Interviewer: A histidine on a helix marks this site on the C-type lectin domain of mouse macrophage mannose receptor 1. The binder is a nanobody, numbered sequentially.

The target is: LTGILYQINSKSALTWHQARASCKQQNADLLSVTEIHEQMYLTGLTSSLSSGLWIGLNSLSVRSGWQWAGGSPFRYLNWLPGSPSSEPGKSCVSLNPGKNAKWENLECVQKLGYICK

The starting design is: QVQLQESGGGLVQAGGSLRLSCAASGGTSLIKIMGWFRQAPGKEREFVAASRWSSGSTYYADSVRGRFTISRDNAKNTVYLEMNSLKPEDTAVYYCAASDDDFDLYRREDFYAFWGQGTQVTVSS

Computed backbone of the complex, before any changes:
């Protein structure tokens, strides 16, 4: 994708909010994925990794369902089968390279790598 | 790069008052919410008060409502906690915290990405 810079931070271990703060300090935000070609590109970029990576999808606002942290429209879906879980507290979303870069919701306190856009 | 530094803690008798300060530096334009938490010995850290940077809206734990006042000085990037009518159960290490997220999650520890070192408040009977 021309003109879009992705930063993959696979060696870090941060909570979702810490990861978002790290991205914002670099004038970015946690990854948003708005269409299939972007998802395919990210699947390729992360294909050598195995651990989950925080992305900007979350359900942290009581008045919204799933939303991208940076404000992009949530229309494209790439959930791991069985996700999103309805368990309380699983309000933050990881991209899972070892599972074909599909998305899974987790507790936001978990420490993962992350992707900035 | 956001750094927070608390000051103003100390020993005070029950019924007394203290004012805590938290000065923010580095990357401060990112801050959306600042809050205070406290941790008594052997207990989990708990929410005390928060202020939304843009609107000045304030939020308090029920245990301190009416006794504590959070305020701020945007020119100095500083938030204050004025604590009145102090009780022995207010004894704790008080931590300043800041978030660059704009969610209504001000009560949750994991919402805050930046933390100060803490300042001890001891209320004697």
């Amino acid at each position: 994708l021309t003109g879009i810079l992705y930063q993959i931070n696979s060696k870090s271990a941060l909570t979702w909010h810490q990861a978002r703060a790290s991205c914002k300090q670099q004038n970015a935000d946690l990854l948003s994925v708005t269409e299939i070609h972007e998802q395919m590109y990210l699947t390729g970029l992360t294909s050598s990794l195995s651990s989950g990576l925080w992305i900007g999808l979350n359900s942290l606002s009581v008045r919204s369902g799933w939303q991208w942290a940076g404000g992009s429209p949530f229309r494209y879906l790439n959930w791991l089968p069985g996700s999103p879980s309805s368990e309380p507290g699983k309000s933050c979303v990881s991209l899972n390279p070892g599972k074909n870069a599909k998305w899974e919701n987790l507790e936001c306190v978990q420490k993962l790598g992350y992707i900035c856009k | 790069q956001v750094q927070l530094q608390e000051s103003g803690g100390g020993l005070v008798q029950a019924g007394g008052s203290l004012r805590l300060s938290c000065a923010a530096s580095g990357g401060t334009s990112l801050i959306k919410i600042m809050g205070w938490f406290r941790q008594a010995p052997g207990k989990e850290r708990e929410f005390v008060a928060a202020s939304r940077w843009s609107s000045g809206s304030t939020y308090y734990a029920d245990s301190v409502r009416g006794r504590f006042t959070i305020s701020r000085d945007n020119a100095k990037n500083t938030v204050y906690l004025e604590m009145n009518s102090l009780k022995p159960e207010d004894t704790a290490v008080y931590y300043c915290a800041a978030s660059d997220d704009d969610f209504d999650l001000y009560r949750r520890e994991d919402f805050y990405a930046f933390w100060g070192q803490g300042t001890q408040v001891t209320v004697s009977s």

How do they meet?

Designer: The binder's CDR3 covers that histidine, His17, its helical neighbors Arg20, Ala21 and Lys24, and the loop residues Leu60 and Val109. CDR1 reaches the target's Gln25. All structures and outcomes here are a model's predictions, not measurements.

Interviewer: The first trial pairs K32E with F111L. In the binder, CDR1's Lys32 has no steady contact, while CDR3's Phe111 rests on His17. Would this variant bind better or worse?

Designer: Worse, by prediction, with no reliable pose. Leucine may cover the histidine less well than a flat ring does, but either substitution could be responsible.

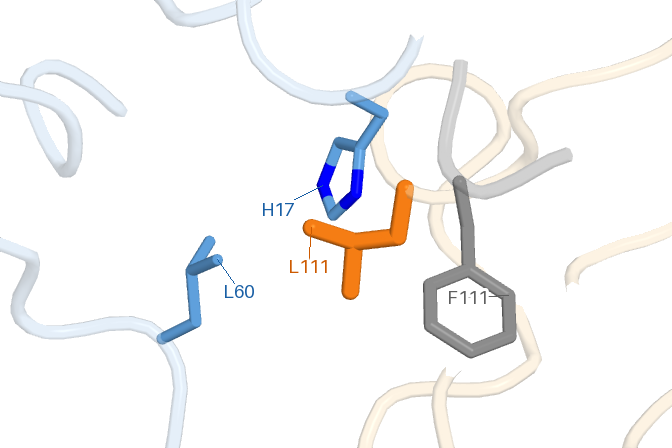
F111L near the target's His17 and Leu60, with the old side chain gray, the new one orange and target residues blue. Here and below, any dashes link polar atoms that lie close in one sampled model; the discussion ignores those that don't recur across predictions.

Interviewer: Would you expect F103L with F111G to help? These CDR3 rings lie against the target's Leu60 and His17, respectively.

Designer: No, they should hinder engagement. The model cannot place this variant confidently, perhaps because losing both rings removes too much hydrophobic surface.

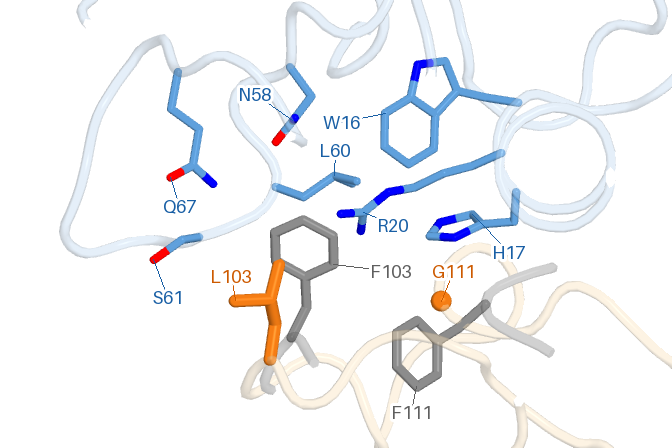
F103L and F111G near the target's Trp16, His17 and Leu60.

Interviewer: CDR3's Asp110 touches the target's Val109. Does D110N, combined with F111L at the His17 contact, compromise recognition?

Designer: Yes, predicted recognition suffers, and the pose is uncertain. A charge and a ring disappear together, so I can't separate their effects.

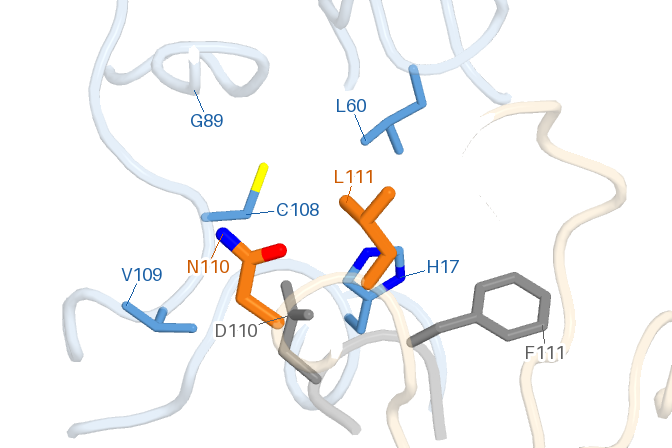
D110N and F111L near the target's His17 and Val109.

Interviewer: CDR1's Leu30 leans on Gln25, while CDR3's Asp101 hydrogen-bonds to His17 and forms a salt bridge with Arg20. How does L30T with D101N bind?

Designer: More weakly than the working design, the model suggests, with no dependable pose. Asparagine cannot supply the charge for that bridge, though the smaller threonine may also cost contact.

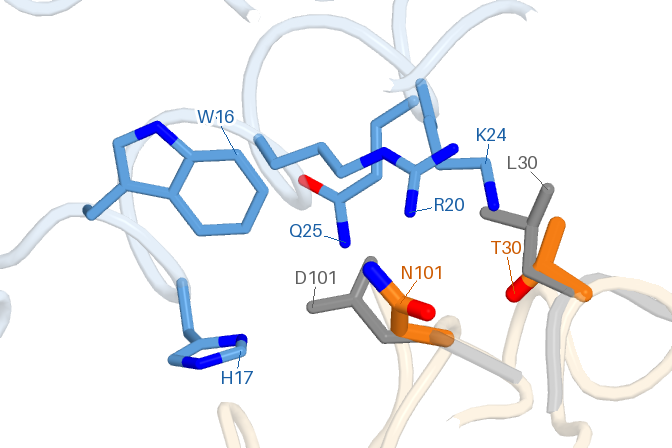
D101N and L30T laid onto the earlier design's pose, near the target's His17, Arg20 and Gln25.

Interviewer: Does D110N alone, beside the target's Val109, gain or lose affinity?

Designer: It is predicted to lose affinity, and its placement is unclear. The old contact with a nonpolar valine doesn't explain why.

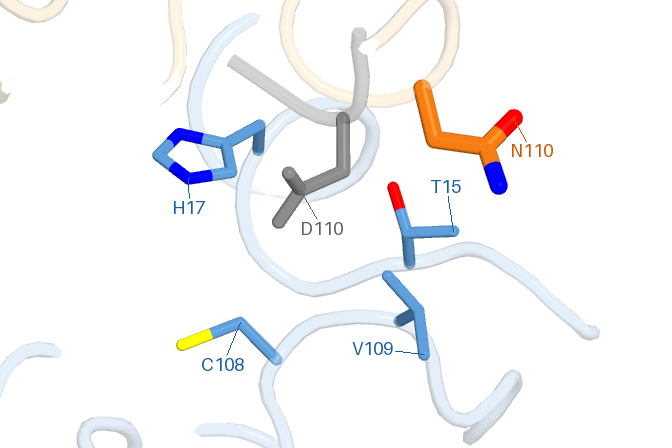
D110N near the target's His17 and Val109.

Interviewer: Now D110N comes with D100A. CDR3's Asp100 touches Ala21 and Lys24, with a backbone hydrogen bond to the lysine. Is this one worth ordering?

Designer: Predicted binding improves greatly, and this becomes the working design. Ala100 keeps only the Ala21 contact, Asn110 stays on Val109, and the binder's Lys32 now sits near the like-charged Lys24. Only D100A separates this from the previous trial, so it matters, at least alongside Asn110. A methyl group may suit the nonpolar Ala21 better than a carboxylate that must shed water.

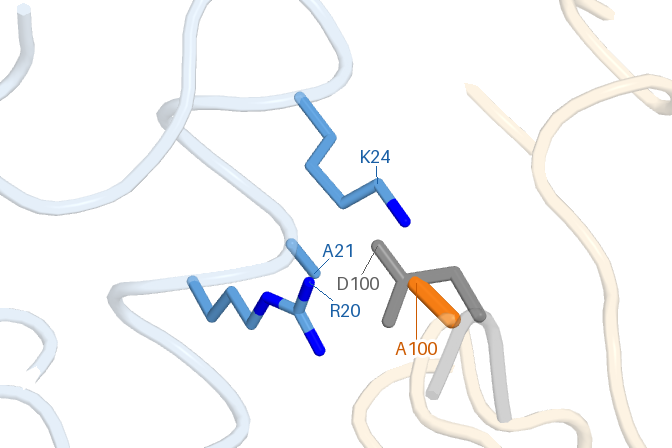
D100A near the target's Arg20, Ala21 and Lys24.

Interviewer: On this new background, should F111L alone help at the ring's contact with His17?

Designer: No, it should hinder engagement. Leucine only grazes His17, which suggests the broad aromatic face provides useful packing.

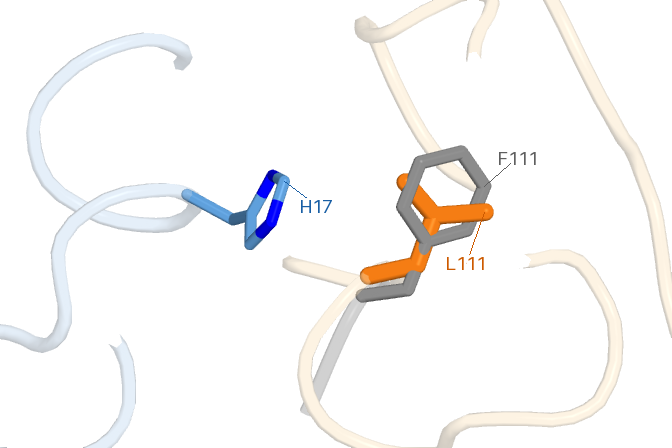
F111L beside the target's His17.

Interviewer: The binder's Lys32 is close to the target's Lys24. Does K32E compromise recognition?

Designer: No, predicted recognition is about the same, so Lys32 stays. Glu32 forms a salt bridge with Lys24, but competition from water may leave that pair worth little.

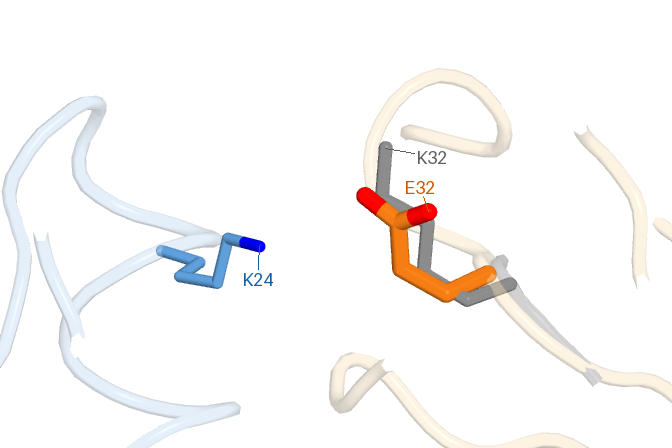
K32E beside the target's Lys24.

Interviewer: Take D101Y with N110S. The binder's Asp101 engages His17 and Arg20, and Asn110 touches Val109. How does the variant compare?

Designer: It is expected to bind far more weakly, and no convincing pose emerges. Tyrosine is bulky and cannot replace the salt bridge, a plausible cause, although serine may contribute.

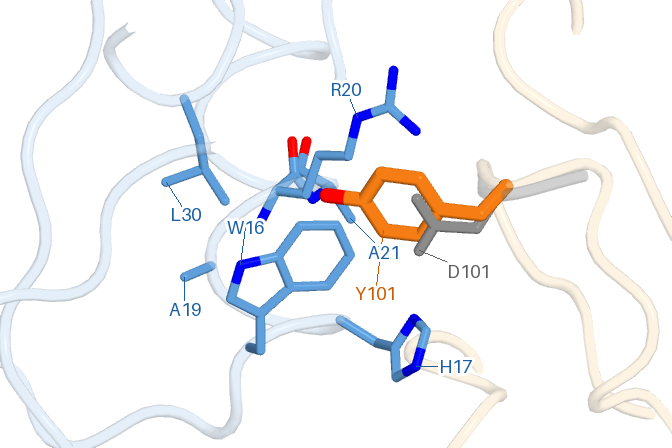
D101Y laid onto the earlier design's pose, near the target's Trp16, His17 and Arg20.

Interviewer: Next come I33Y and F103Y. CDR1's Ile33 has no regular target contact, while Phe103 now nestles against Trp16, His17 and Leu60. Is affinity gained or lost?

Designer: It gains predicted affinity, and both substitutions enter the working design. Tyr103 keeps Trp16 and Leu60, gives up His17 and hydrogen-bonds to the target's Asn58. Tyr33 makes no steady contact either. The new bond is a tempting explanation, but this trial doesn't isolate it.

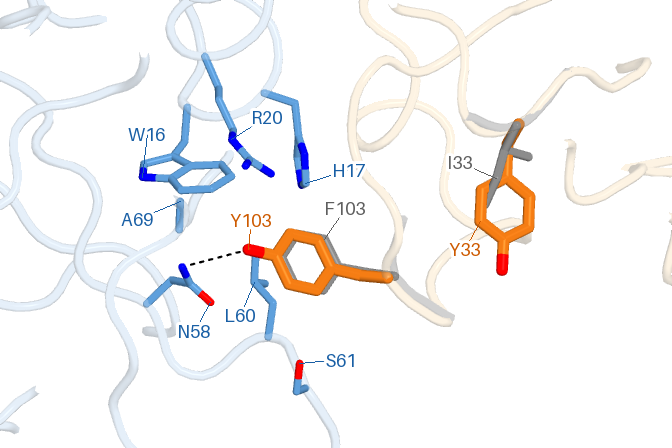
F103Y and I33Y, with the target's Trp16, Asn58 and Leu60.

Interviewer: Then consider Y103F, removing the hydroxyl from that ring by Trp16, Asn58 and Leu60. Better or worse?

Designer: Neither; predicted binding is about the same, and Tyr103 stays. Phenylalanine loses the Asn58 bond and regains His17, so either ring seems to serve. That points to Tyr33 for the earlier gain, perhaps through loop shape, though its contacts offer no explanation.

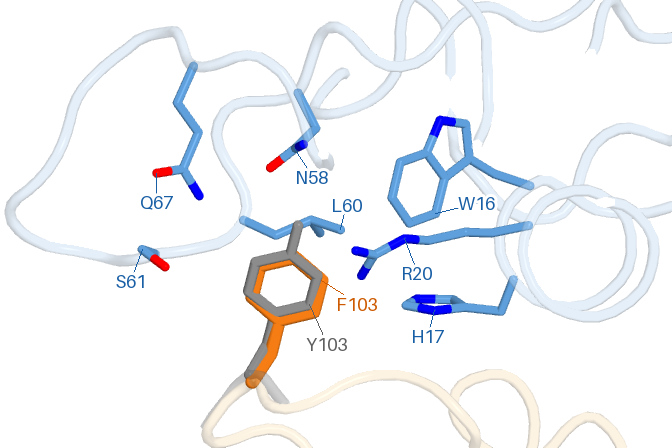
Y103F near the target's Trp16, His17, Asn58 and Leu60.

Interviewer: Would Y103L with N110F help? That changes the same ring and the binder's contact with Val109.

Designer: No, it should hinder engagement severely. Leu103 retains only Leu60, while Phe110 reaches the target's His17, Cys108 and Val109. Losing the ring against Trp16 may be costly, or the added bulk at 110 may disturb the fit.

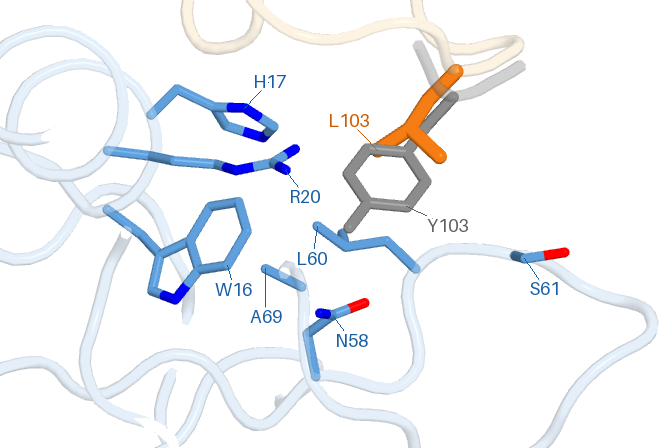
Y103L near the target's Trp16, Asn58 and Leu60.

Interviewer: CDR3's Leu105 sits against Leu60, and Phe111 against His17. Do L105I and F111N compromise recognition?

Designer: Yes, badly, according to the prediction. Ile105 still meets Leu60, and Asn111 touches and hydrogen-bonds to His17. However, the binder's Asp101 loses its packing on His17, and Phe114 loses its contact with Gln25. I suspect a small polar group cannot replace the ring, though both substitutions could matter.

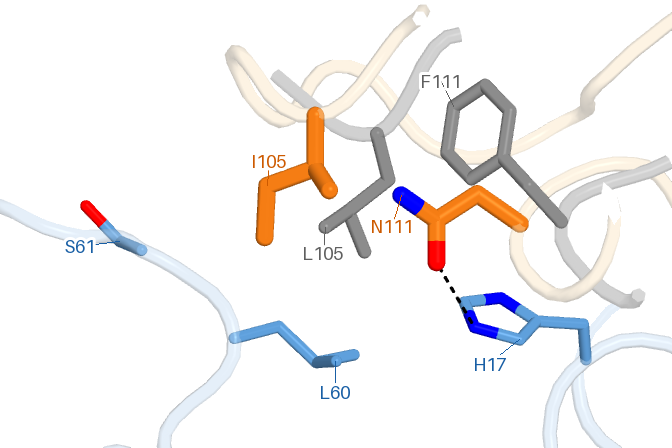
L105I and F111N near the target's His17 and Leu60.

Interviewer: Describe D101Q with L105Y, which replaces the binder's aspartate at His17 and Arg20 and its leucine at Leu60.

Designer: Modelled binding is much weaker, without a trustworthy pose. Glutamine is longer and neutral, so the lost salt bridge is again a suspect. Tyrosine could also crowd Leu60.

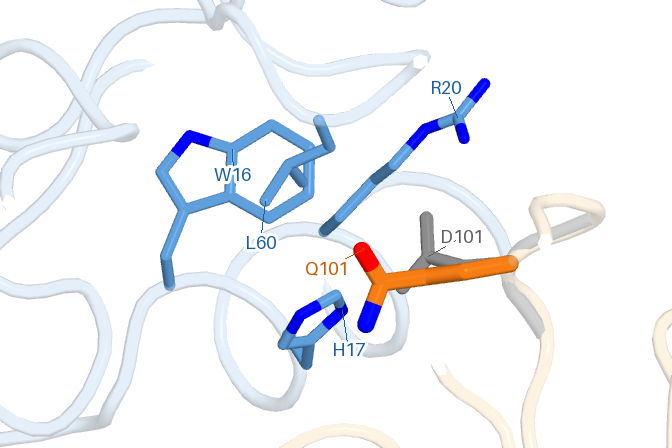
D101Q laid onto the earlier design's pose, near the target's His17 and Arg20.

Interviewer: In the current working design, Lys32 only brushes the target's Lys24. Does K32E gain or lose affinity here?

Designer: It loses affinity in the prediction. Glu32 finds no steady partner, although the binder's Asp102 gains a salt bridge with Arg20. These contacts don't explain the drop, but the substitution's effect appears to depend on its background.

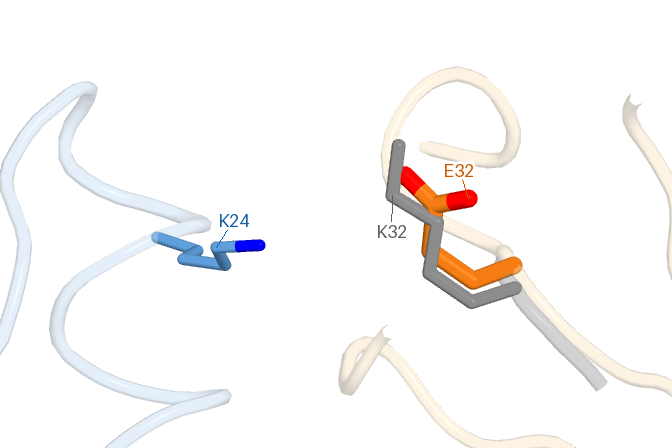
K32E with the target's Lys24.

Interviewer: The binder's Leu30 now lies against Lys24 and Gln25. Would you order L30I?

Designer: Yes, predicted binding improves, and Ile30 joins the working design. It keeps both contacts, and the framework's Val2 gains a backbone hydrogen bond to Gln25. Branching nearer the backbone, with no loss of hydrophobic bulk, may seat this edge better.

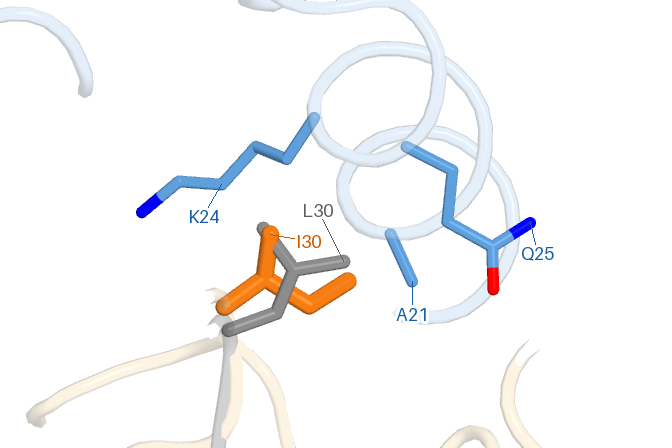
L30I near the target's Ala21, Lys24 and Gln25.

Interviewer: Would K32E with L105I help? Lys32 is again near the target's Lys24, and Leu105 rests on Leu60.

Designer: No, predicted engagement seems unaffected, so neither is kept. Glu32 hardly reaches Lys24, Ile105 holds Leu60, and Val2's hydrogen bond disappears. Isoleucine looks tolerable here, which casts further suspicion on F111N in the earlier pairing.

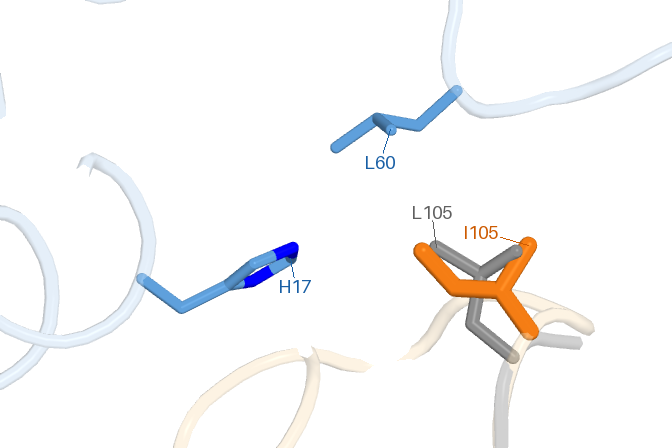
L105I near the target's His17 and Leu60.

Interviewer: Which design comes out best overall?

Designer: The one carrying L30I, I33Y, D100A, F103Y and D110N. Its predicted binding is far better than the start's, with a confidently modelled interface.

Its sequence is: QVQLQESGGGLVQAGGSLRLSCAASGGTSIIKYMGWFRQAPGKEREFVAASRWSSGSTYYADSVRGRFTISRDNAKNTVYLEMNSLKPEDTAVYYCAASADDYDLYRRENFYAFWGQGTQVTVSS

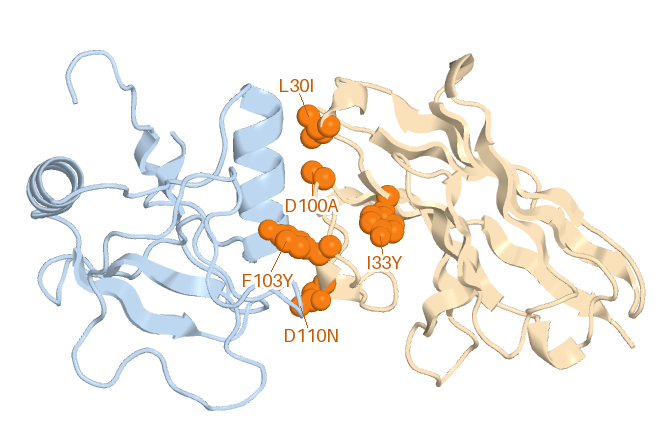
The whole final complex, with the target pale blue, the binder pale orange and side chains that differ from the start as orange spheres.

Interviewer: What does this target want from a binder?

Designer: The predictions favor aromatic CDR3 side chains around the target's Trp16 and His17: phenylalanine at 111, and tyrosine or phenylalanine at 103. They favor Asp101 facing His17 and Arg20, although every replacement there came with a second substitution. Around that core, they prefer a small Ala100 against Ala21, paired with Asn110 at Val109, and leucine or perhaps isoleucine at 105 against Leu60. In CDR1, they favor Ile30 against Lys24 and Gln25, and probably Tyr33 as indirect support.

They argue against shrinking the rings at 103 and 111, removing the charge at 101, or counting on new polar contacts: the salt bridge from Glu32 to Lys24 brings no predicted gain.